# Reshaping a minibinder against a bacterial core-binding domain

The surface covered by this binder lay near the N-terminus of a bacterial core-binding (CB) domain-containing protein. It comprised the start of the chain, a patch of hydrophobic helical side chains, and a charged loop leading into a short helical stretch. All structures and binding effects described here were inferred by computation, and none was observed in an experiment.

Target sequence: MSKPKLLDQMRDAIRVRHYSMRTEEAYVYWIKRFIFYHEKRHPLHMGEQEVSKFLSHLAVEGKVSASTQNQALSALLFLYQEVLKQELNWINNVKRAKKPSHSPLGH

Starting minibinder, 79 residues: GPTAESIIKELEKGVKEILKKVEKVEDPKEREEFKRIIKRRKKRFIKALRAGKVGKSMEEARKEAKKLLAEFDSMPYIM

Predicted starting complex, target first:
């Protein structure tokens, strides 16, 4: 009997909760990005420092929007809380991406 | 207690066993990437250990070596 793969567990958890295919694709994308950023370390061996560093990297070096960074954060919260069954009390220490510019309407 | 050389011996033995498992990974790109990461991180750890830069004690350094082996052992079960 083989051990279950993390990404299969991730997909199963998403599907059981009836999230959309688009949400599933986005979450798996972000989890892969996170894992590859940290030299293919398994998330069971990573925690708040690694998540914070990755999200800060997205904002500072990747220059992603706040919306994009929030999408990555949502995927990581789901991974740790729902798949790995861990509590994440550290989320307020993450460097946040800058918000998009205001509408050009000017009022 | 443990010495740097005893920790290195344990680490080399564990890495040898893990690399045997990695040889069974079917995708040649994944197999070579895992081997490259494992070898690079092992060398980096040994260098830091010999420089006295791993943990505050040899007991902590041994714990860190065991943690590193656990990380390597889990790599094939990510995807």
């Amino acid at each position: 009997m083989s051990k279950p793969k993390l990404l299969d567990q991730m997909r199963d958890a998403i599907r059981v909760r009836h999230y959309s295919m688009r949400t599933e694709e986005a979450y798996v994308y972000w989890i892969k990005r996170f894992i590859f950023y940290h030299e293919k370390r398994h998330p069971l061996h990573m925690g708040e420092q690694e998540v914070s560093k990755f999200l800060s990297h997205l904002a500072v070096e990747g220059k992603v929007s706040a919306s994009t960074q929030n999408q990555a954060l949502s995927a990581l919260l789901f991974l740790y809380q729902e798949v790995l069954k861990q509590e994440l009390n550290w989320i307020n220490n993450v460097k946040r991406a800058k918000k998009p510019s205001h509408s050009p309407l000017g009022h | 207690g443990p010495t740097a050389e005893s920790i290195i011996k344990e680490l080399e033995k564990g890495v040898k066993e893990i690399l045997k498992k990695v040889e069974k990974v079917e995708d040649p790109k994944e197999r070579e990437e895992f081997k490259r990461i494992i070898k690079r991180r092992k060398k980096r750890f040994i260098k830091a250990l010999r420089a006295g830069k791993v943990g505050k004690s040899m007991e902590e350094a041994r714990k860190e070596a065991k943690k590193l082996l656990a990380e390597f052992d889990s790599m094939p079960y990510i995807m």

In the starting model, the binder's second helix faced the target's Glu39 and Lys40, and its third helix lay against the target's Arg41, His42 and His45. Its C-terminal tail ran beside target residues Lys3 to Leu7 and reached Ile35 and Phe36. Each variant was compared with the parent sequence, meaning the best design up to that point. Mutations always refer to the binder.

## The helices facing the charged loop

When Glu71→Arg was assessed in the third helix, the binder was predicted to underperform the starting sequence by a wide margin. Glu71 had rested against the target's Arg41 and His45, forming a salt bridge with the arginine. The variant could not be placed reliably on the target, plausibly because an attraction had become a repulsion between positive charges. The mutation was dropped.

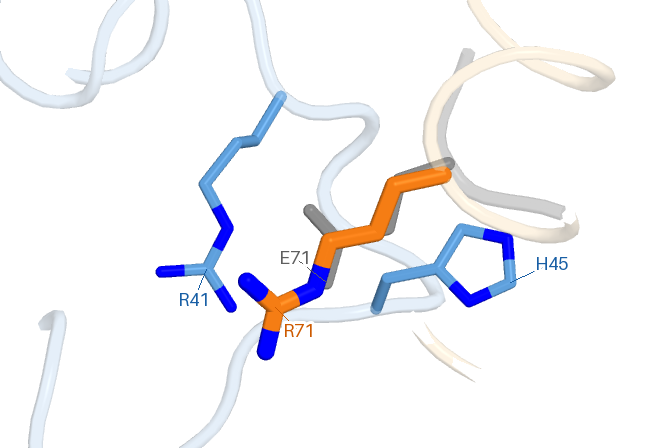
Glu71→Arg beside target Arg41 and His45, with the old side chain in gray, the new one in orange and target residues in blue. Each close-up shows one of several predicted models, with close polar atoms joined by dashes; the text counts only contacts that most of the models share.

With Arg40→Lys in the second helix and Glu64→Leu in the third, binding was predicted to improve. The binder's Lys40 kept the salt bridge that arginine had made with target Glu39, while position 64 had no consistent target contact in either form. The only addition, binder Lys67 approaching the like-charged target Arg41, did not explain the gain, and neither mutation could be credited alone. Both entered the parent sequence.

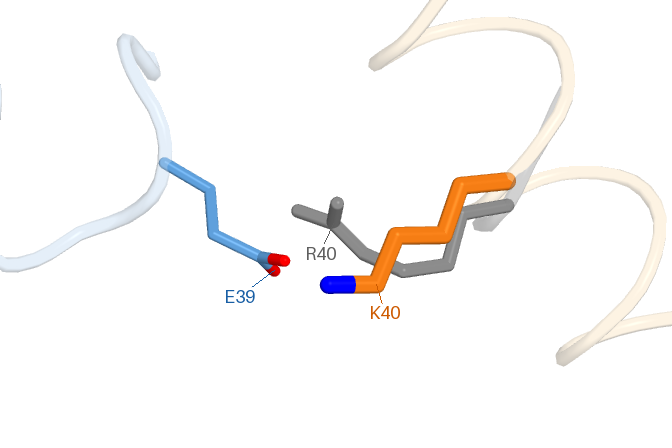
Arg40→Lys with target Glu39.

What Phe34→Asp did to predicted binding was to strengthen it greatly. From the second helix, phenylalanine had only grazed target Lys40, whereas aspartate formed a salt bridge with it. Binder Met75 and Ile78 now also settled against that lysine, and Glu33 shifted its packing from the lysine to target Phe36. The binder's Lys40 and Arg41 gave up their salt bridges to target Glu39. Supplying a charged partner where a ring had done little probably outweighed those losses. This variant became the parent sequence.

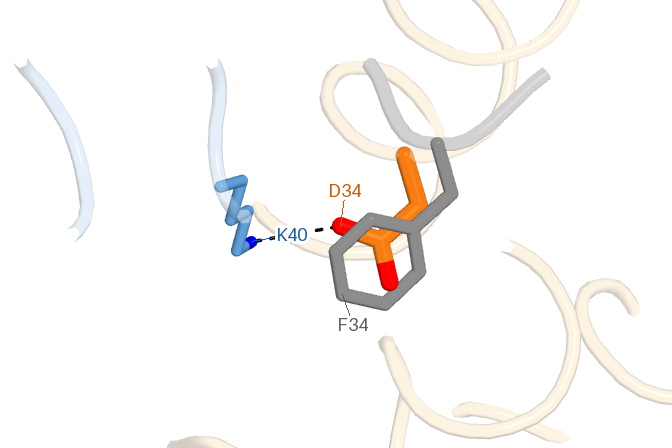
Phe34→Asp with target Lys40.

The Ile37→Val variant was predicted to engage the target about as strongly as the parent did. Isoleucine, also in the second helix, had leaned on target Lys40; the shorter valine only brushed that residue and Glu39. Binder Arg41 gained a hydrogen bond to the backbone of target Glu39, which may have offset the looser fit. The parent kept Ile37.

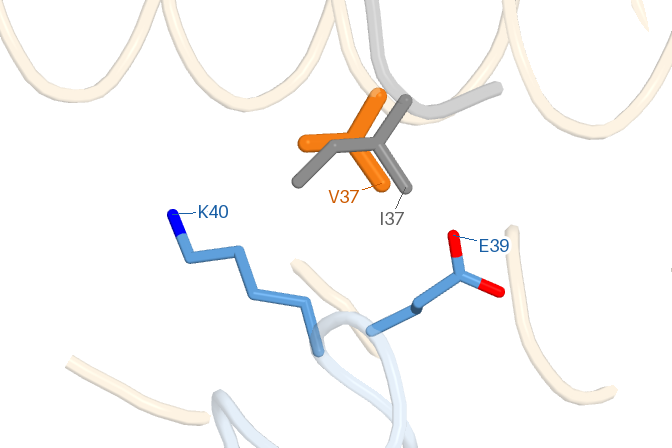
Ile37→Val with target Glu39 and Lys40.

## The tail and the second helix

Assessed with Tyr77→Leu in its tail, the binder was predicted to perform like the parent sequence. Both side chains lay against target Lys3, and both residues made a backbone-to-backbone hydrogen bond with target Leu6. Elsewhere, binder Met79 left target Lys32, and binder Lys67 moved away from target Arg41. The aromatic ring seemed dispensable, but with no gain the mutation was not kept.

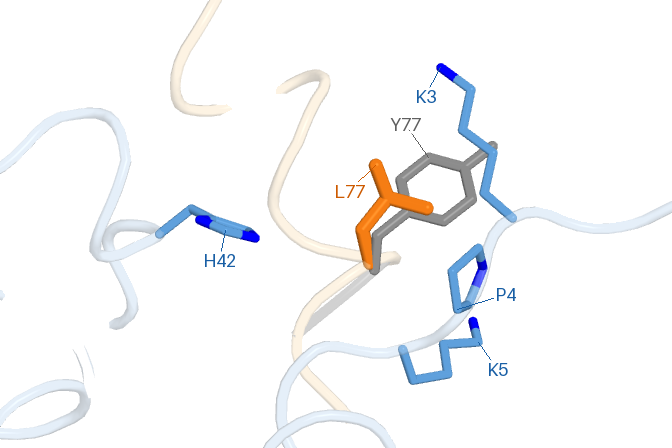
Tyr77→Leu with target Lys3, Pro4, Lys5 and His42.

Making Arg41→Tyr in the second helix together with Pro76→Val in the tail was predicted to compromise binding severely. The binder's arginine had packed against target Glu39 and Arg41; tyrosine contacted only Glu39, adding a hydrogen bond. Valine lost proline's backbone hydrogen bond to target Lys5. Binder Lys40 regained its salt bridge to target Glu39, but Arg44 lost its own, and Glu33 lost both its packing on target Phe36 and its salt bridge to target Lys40. Either mutation could have caused this disturbance, and both were discarded.

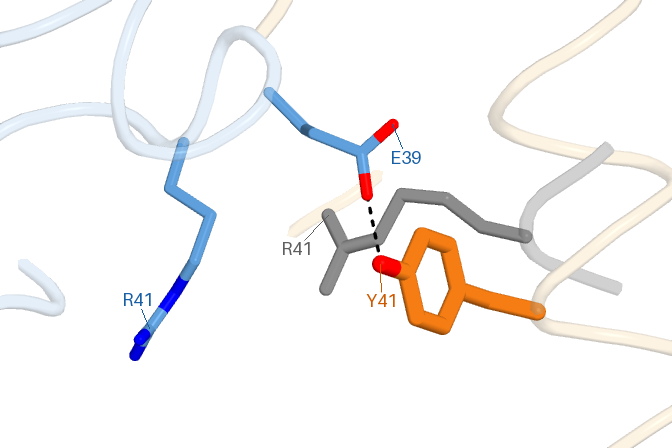
Arg41→Tyr with target Glu39 and Arg41.

What Lys40→Arg and Tyr77→Ser did to predicted binding was to leave it much as it was. Arginine restored a salt bridge to target Glu39, which the binder's lysine had by now only skimmed. Serine gave up the packing on target Lys3 but kept the backbone hydrogen bond to Leu6, and binder Met79 again left target Lys32. This fitted a mainly backbone role for position 77, although opposing effects might have cancelled. The parent was unchanged.

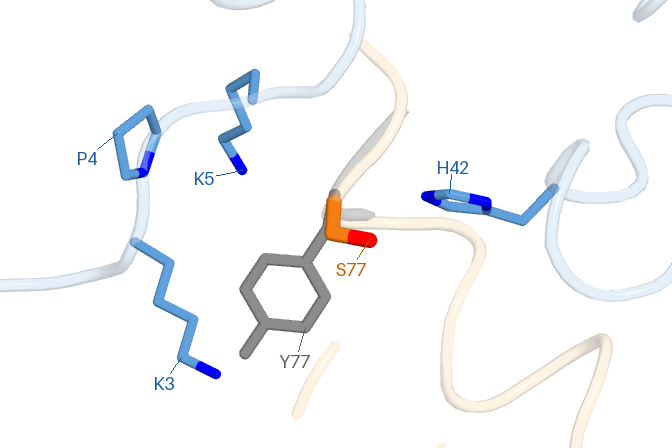
Tyr77→Ser with target Lys3, Pro4, Lys5 and His42.

## Around the target's Lys40 and Arg41

The Glu71→Pro variant was predicted to engage the target far less strongly than the parent did, and no trustworthy bound arrangement emerged. Proline could not reproduce glutamate's salt bridge to target Arg41. Lacking a backbone NH, it may also have distorted the third helix. It was rejected.

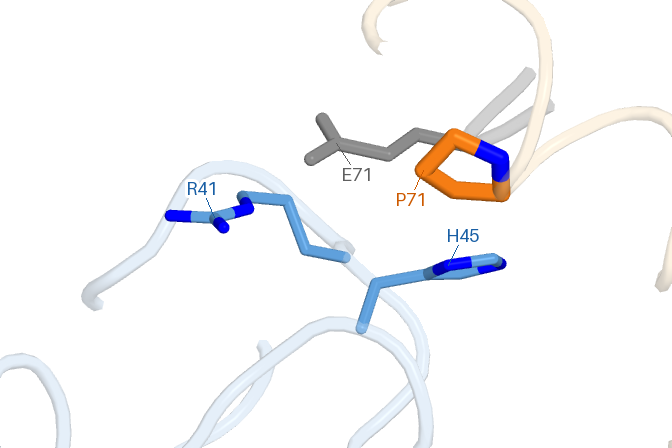
Glu71→Pro with target Arg41 and His45, the variant laid onto the earlier design's pose.

Assessed with Ile78→Gln in the tail, the binder fell far below the parent in predicted binding. Isoleucine had nestled against target Ile35, Lys40 and His42. Glutamine kept the backbone hydrogen bonds to target Leu6 and Leu7 and the contact with His42, and added a hydrogen bond to the backbone of target Lys40. However, it no longer packed on Ile35 or Lys40. Binder Met79 moved onto Ile35, while Glu33 lost its hold on target Phe36 and Lys40. A polar amide was probably a poor substitute for a branched hydrocarbon in this partly hydrophobic site, and Ile78 stayed.

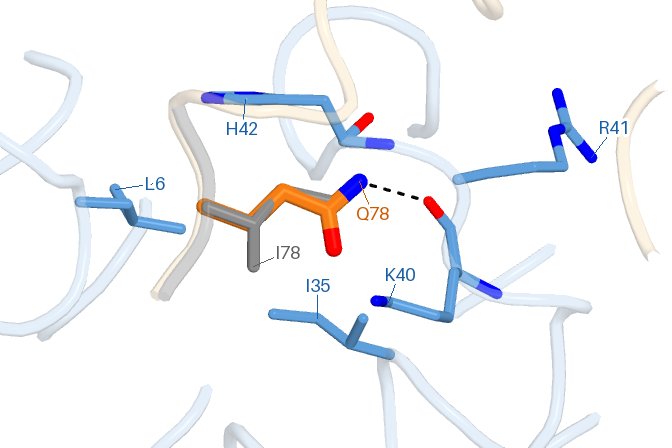
Ile78→Gln with target Leu6, Ile35, Lys40, Arg41 and His42.

If Glu33→Val and Arg41→Ala were made together in the second helix, binding would probably be badly compromised. Glu33 had touched target Phe36 and paired with target Lys40, while the binder's Arg41 had lain across target Glu39 and Arg41. The variant, with short uncharged side chains at both positions, had no dependable docked model. The blame could not be divided between the mutations, and neither was kept.

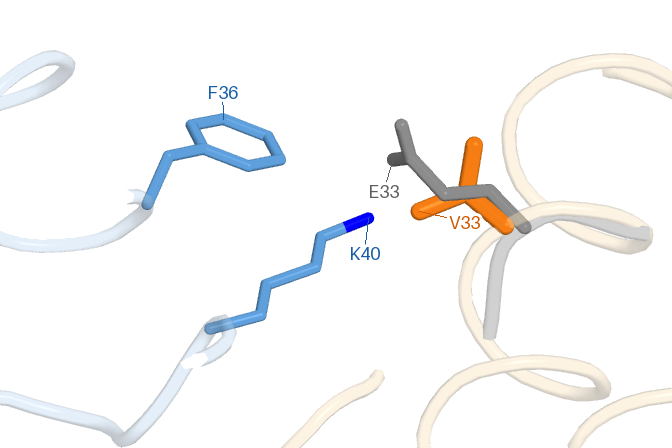
Glu33→Val with target Phe36 and Lys40, the variant laid onto the earlier design's pose.

What Glu71→Gly did to predicted binding was to weaken it sharply. Without a side chain, the position lost its salt bridge and packing with target Arg41 and scarcely reached His45. Binder Lys67 also drew away from that arginine. Glycine introduced no repelling charge, so the loss suggested that glutamate itself was valuable, although glycine can also loosen a helix. The mutation was discarded.

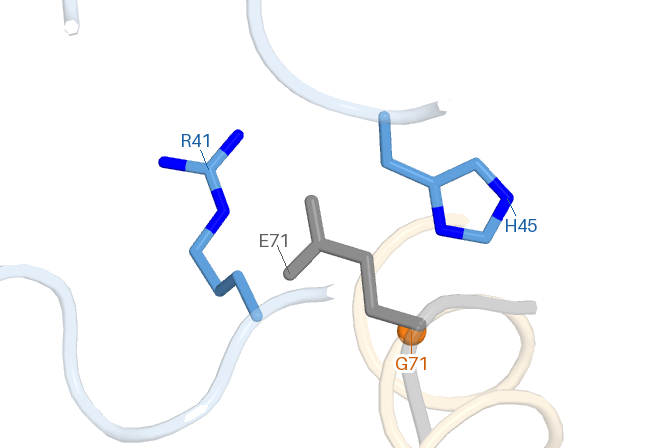
Glu71→Gly with target Arg41 and His45.

The Glu71→Tyr variant was predicted to bind far less strongly than the parent. Tyrosine still packed on target Arg41 and hydrogen-bonded to the backbone of Glu39, but the salt bridge and the His45 contact were gone. Binder Arg41 traded packing on target Glu39 for a salt bridge, and Glu33 lost its contacts with target Phe36 and Lys40. Bulk apparently could not replace the negative charge that every substitution here had removed. Glu71 remained.

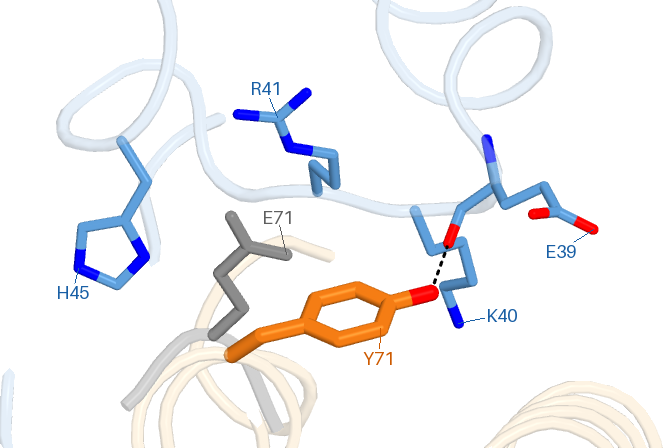
Glu71→Tyr with target Glu39, Lys40, Arg41 and His45.

## The third helix and its neighbors

When Ala70→Val was assessed in the third helix, the binder's predicted performance matched the parent's. Alanine and valine both made only glancing contact with target His45, so the added carbons seemed to find little to grip. The parent kept alanine.

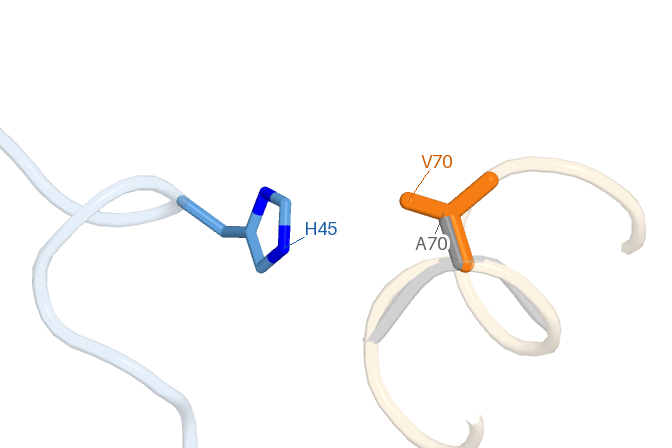
Ala70→Val with target His45.

If Ser74→Arg were made one turn further along, binding would probably be about the same. Like serine, arginine packed on target His42 and hydrogen-bonded to His45, and it added packing on Leu44 and His45. It also brought a positive charge near target Lys3, while binder Met79 lost contact with target Phe36. These gains and costs may have balanced, and the mutation was not adopted.

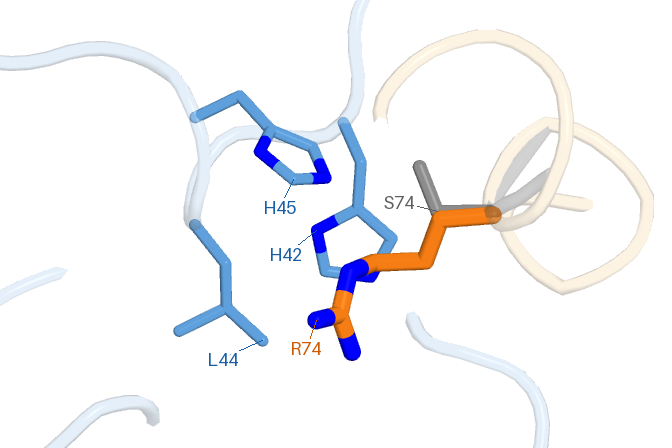
Ser74→Arg with target His42, Leu44 and His45.

What Arg44→His in the second helix and Met75→Asn in the third did to predicted binding was to weaken it drastically. Arg44 had formed a salt bridge with target Glu39, and Met75 had rested on target Lys40. No reliable placement was found for the variant. Histidine is shorter than arginine and mostly neutral, and asparagine is shorter and more polar than methionine, so either could have been responsible. Both were dropped.

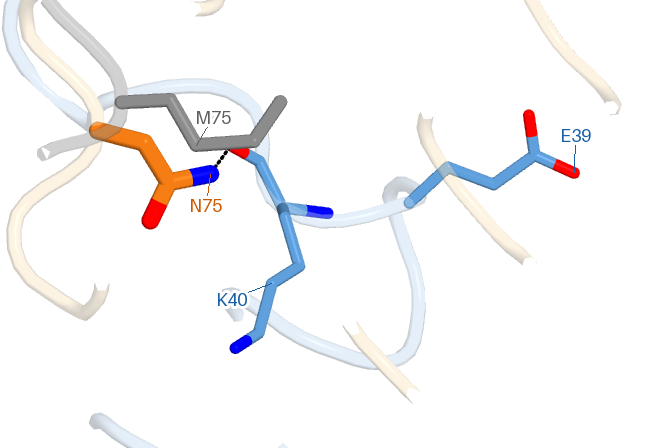
Met75→Asn with target Glu39 and Lys40.

The Ala70→Leu variant was predicted to engage the target about as strongly as the parent did. Even this longer side chain only brushed target His45, suggesting that position 70 sat at the rim of the interface. It was not carried forward.

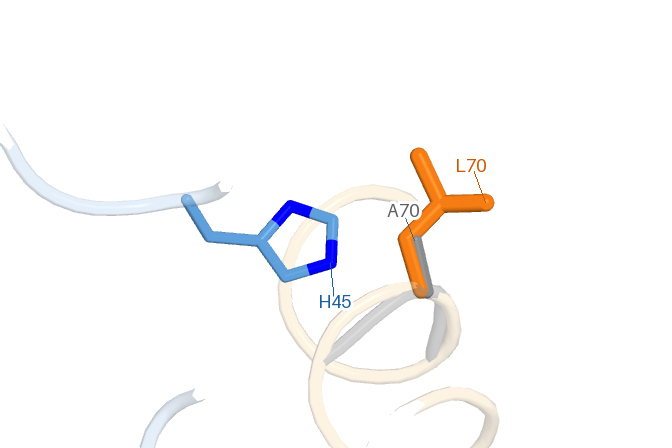
Ala70→Leu with target His45.

Assessed with Met75→Leu alone, the binder was predicted to underperform the parent. Both residues packed on target Lys40, so the contacts did not explain the decline. Methionine's flexible, unbranched chain may simply have fitted the lysine better, and it was retained.

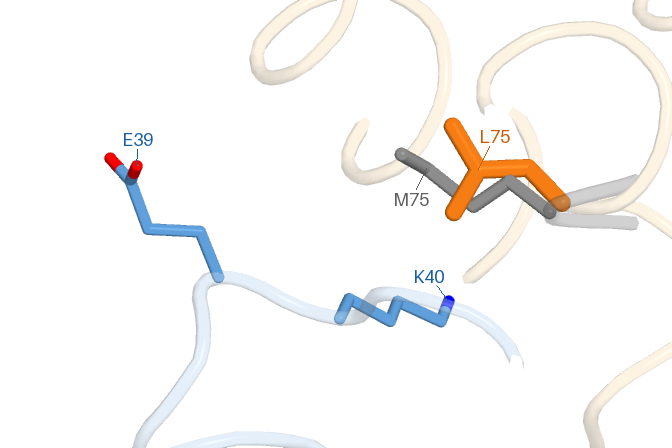
Met75→Leu with target Glu39 and Lys40.

If Arg44→Lys and Ala70→Phe were made together, binding would probably be compromised. Lysine preserved the salt bridge to target Glu39, and phenylalanine packed on target His45, which alanine had hardly reached. These contacts offered no clear reason for the loss, nor could it be assigned to one mutation. The parent stood.

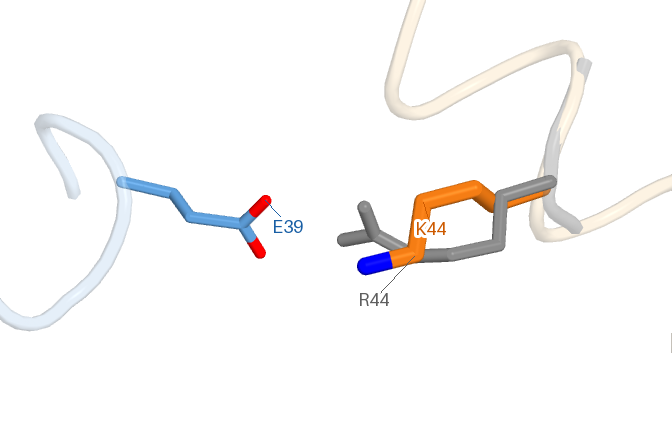
Arg44→Lys with target Glu39.

## The tip of the tail

What Tyr77→His and Met79→Glu did to predicted binding was to weaken it. Histidine lost the contact with target Lys3 and the backbone hydrogen bond to Leu6, and only grazed Lys5. Methionine had lain against target Leu7, Lys32 and Phe36; glutamate left that patch and sat near the like-charged target Asp8. Binder Ile78 also lost its backbone bond to Leu6, Ser74 its packing on target His42, and Glu33 its salt bridge to target Lys40. New contacts from binder Ile37 and Arg41 to target Glu39, and from Pro76 to target His42, apparently did not compensate. A charged residue may have dislodged the tail from its hydrophobic patch, but neither mutation was tested alone, and neither was kept.

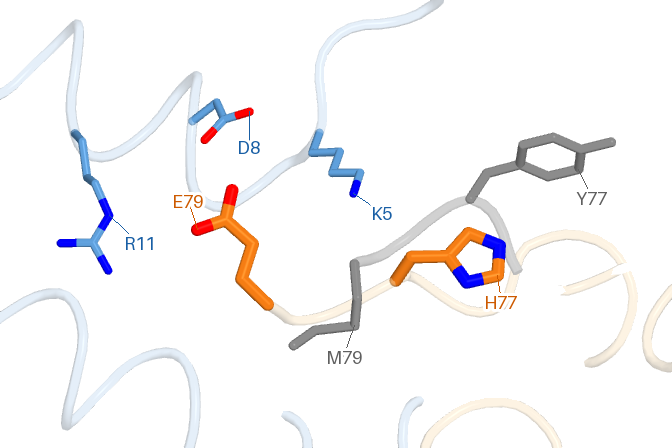
Met79→Glu and Tyr77→His with target Lys5, Asp8 and Arg11, the old binder laid onto the new pose.

## What the predictions favor at this surface

The best design carried Phe34→Asp, Arg40→Lys and Glu64→Leu. It was predicted to bind far better than the starting sequence, with a confidently modelled interface.

Final sequence: GPTAESIIKELEKGVKEILKKVEKVEDPKEREEDKRIIKKRKKRFIKALRAGKVGKSMEEARKLAKKLLAEFDSMPYIM

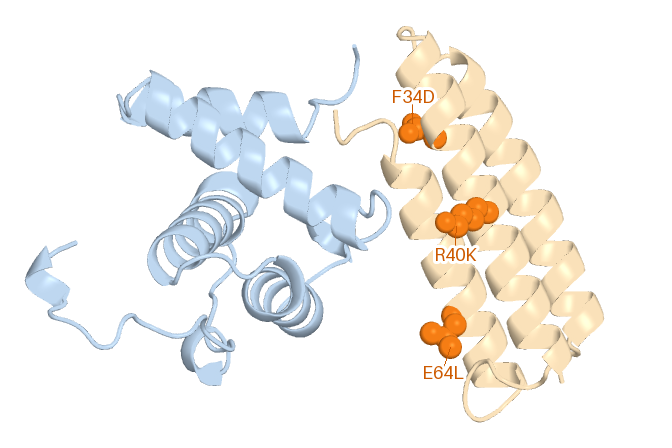
The final complex, with the target in pale blue, the binder in pale orange and the side chains that differ from the start as orange spheres.

The predictions favored acidic partners for the basic residues of the target's loop: binder Asp34, accompanied by Glu33, for target Lys40, and binder Glu71 for target Arg41. Arginine, proline, glycine and tyrosine at position 71 all carried large predicted penalties. Binder Arg41 and Arg44, facing target Glu39, appeared worth keeping, although they were changed only alongside other mutations.

The models also favored nonpolar packing beside those charges, with methionine rather than leucine at binder position 75, and isoleucine rather than glutamine at 78 against target Ile35, Lys40 and His42. Less certainly, they favored a hydrophobic residue at 79 on target Leu7 and Phe36, with the tail's backbone paired to target Leu6 and Leu7. Binder positions 37, 70, 74 and 77 tolerated some substitutions without predicted gain. The changes to avoid were those that removed the charge pairing at target Lys40 and Arg41 or put polar side chains into the tail's hydrophobic contacts.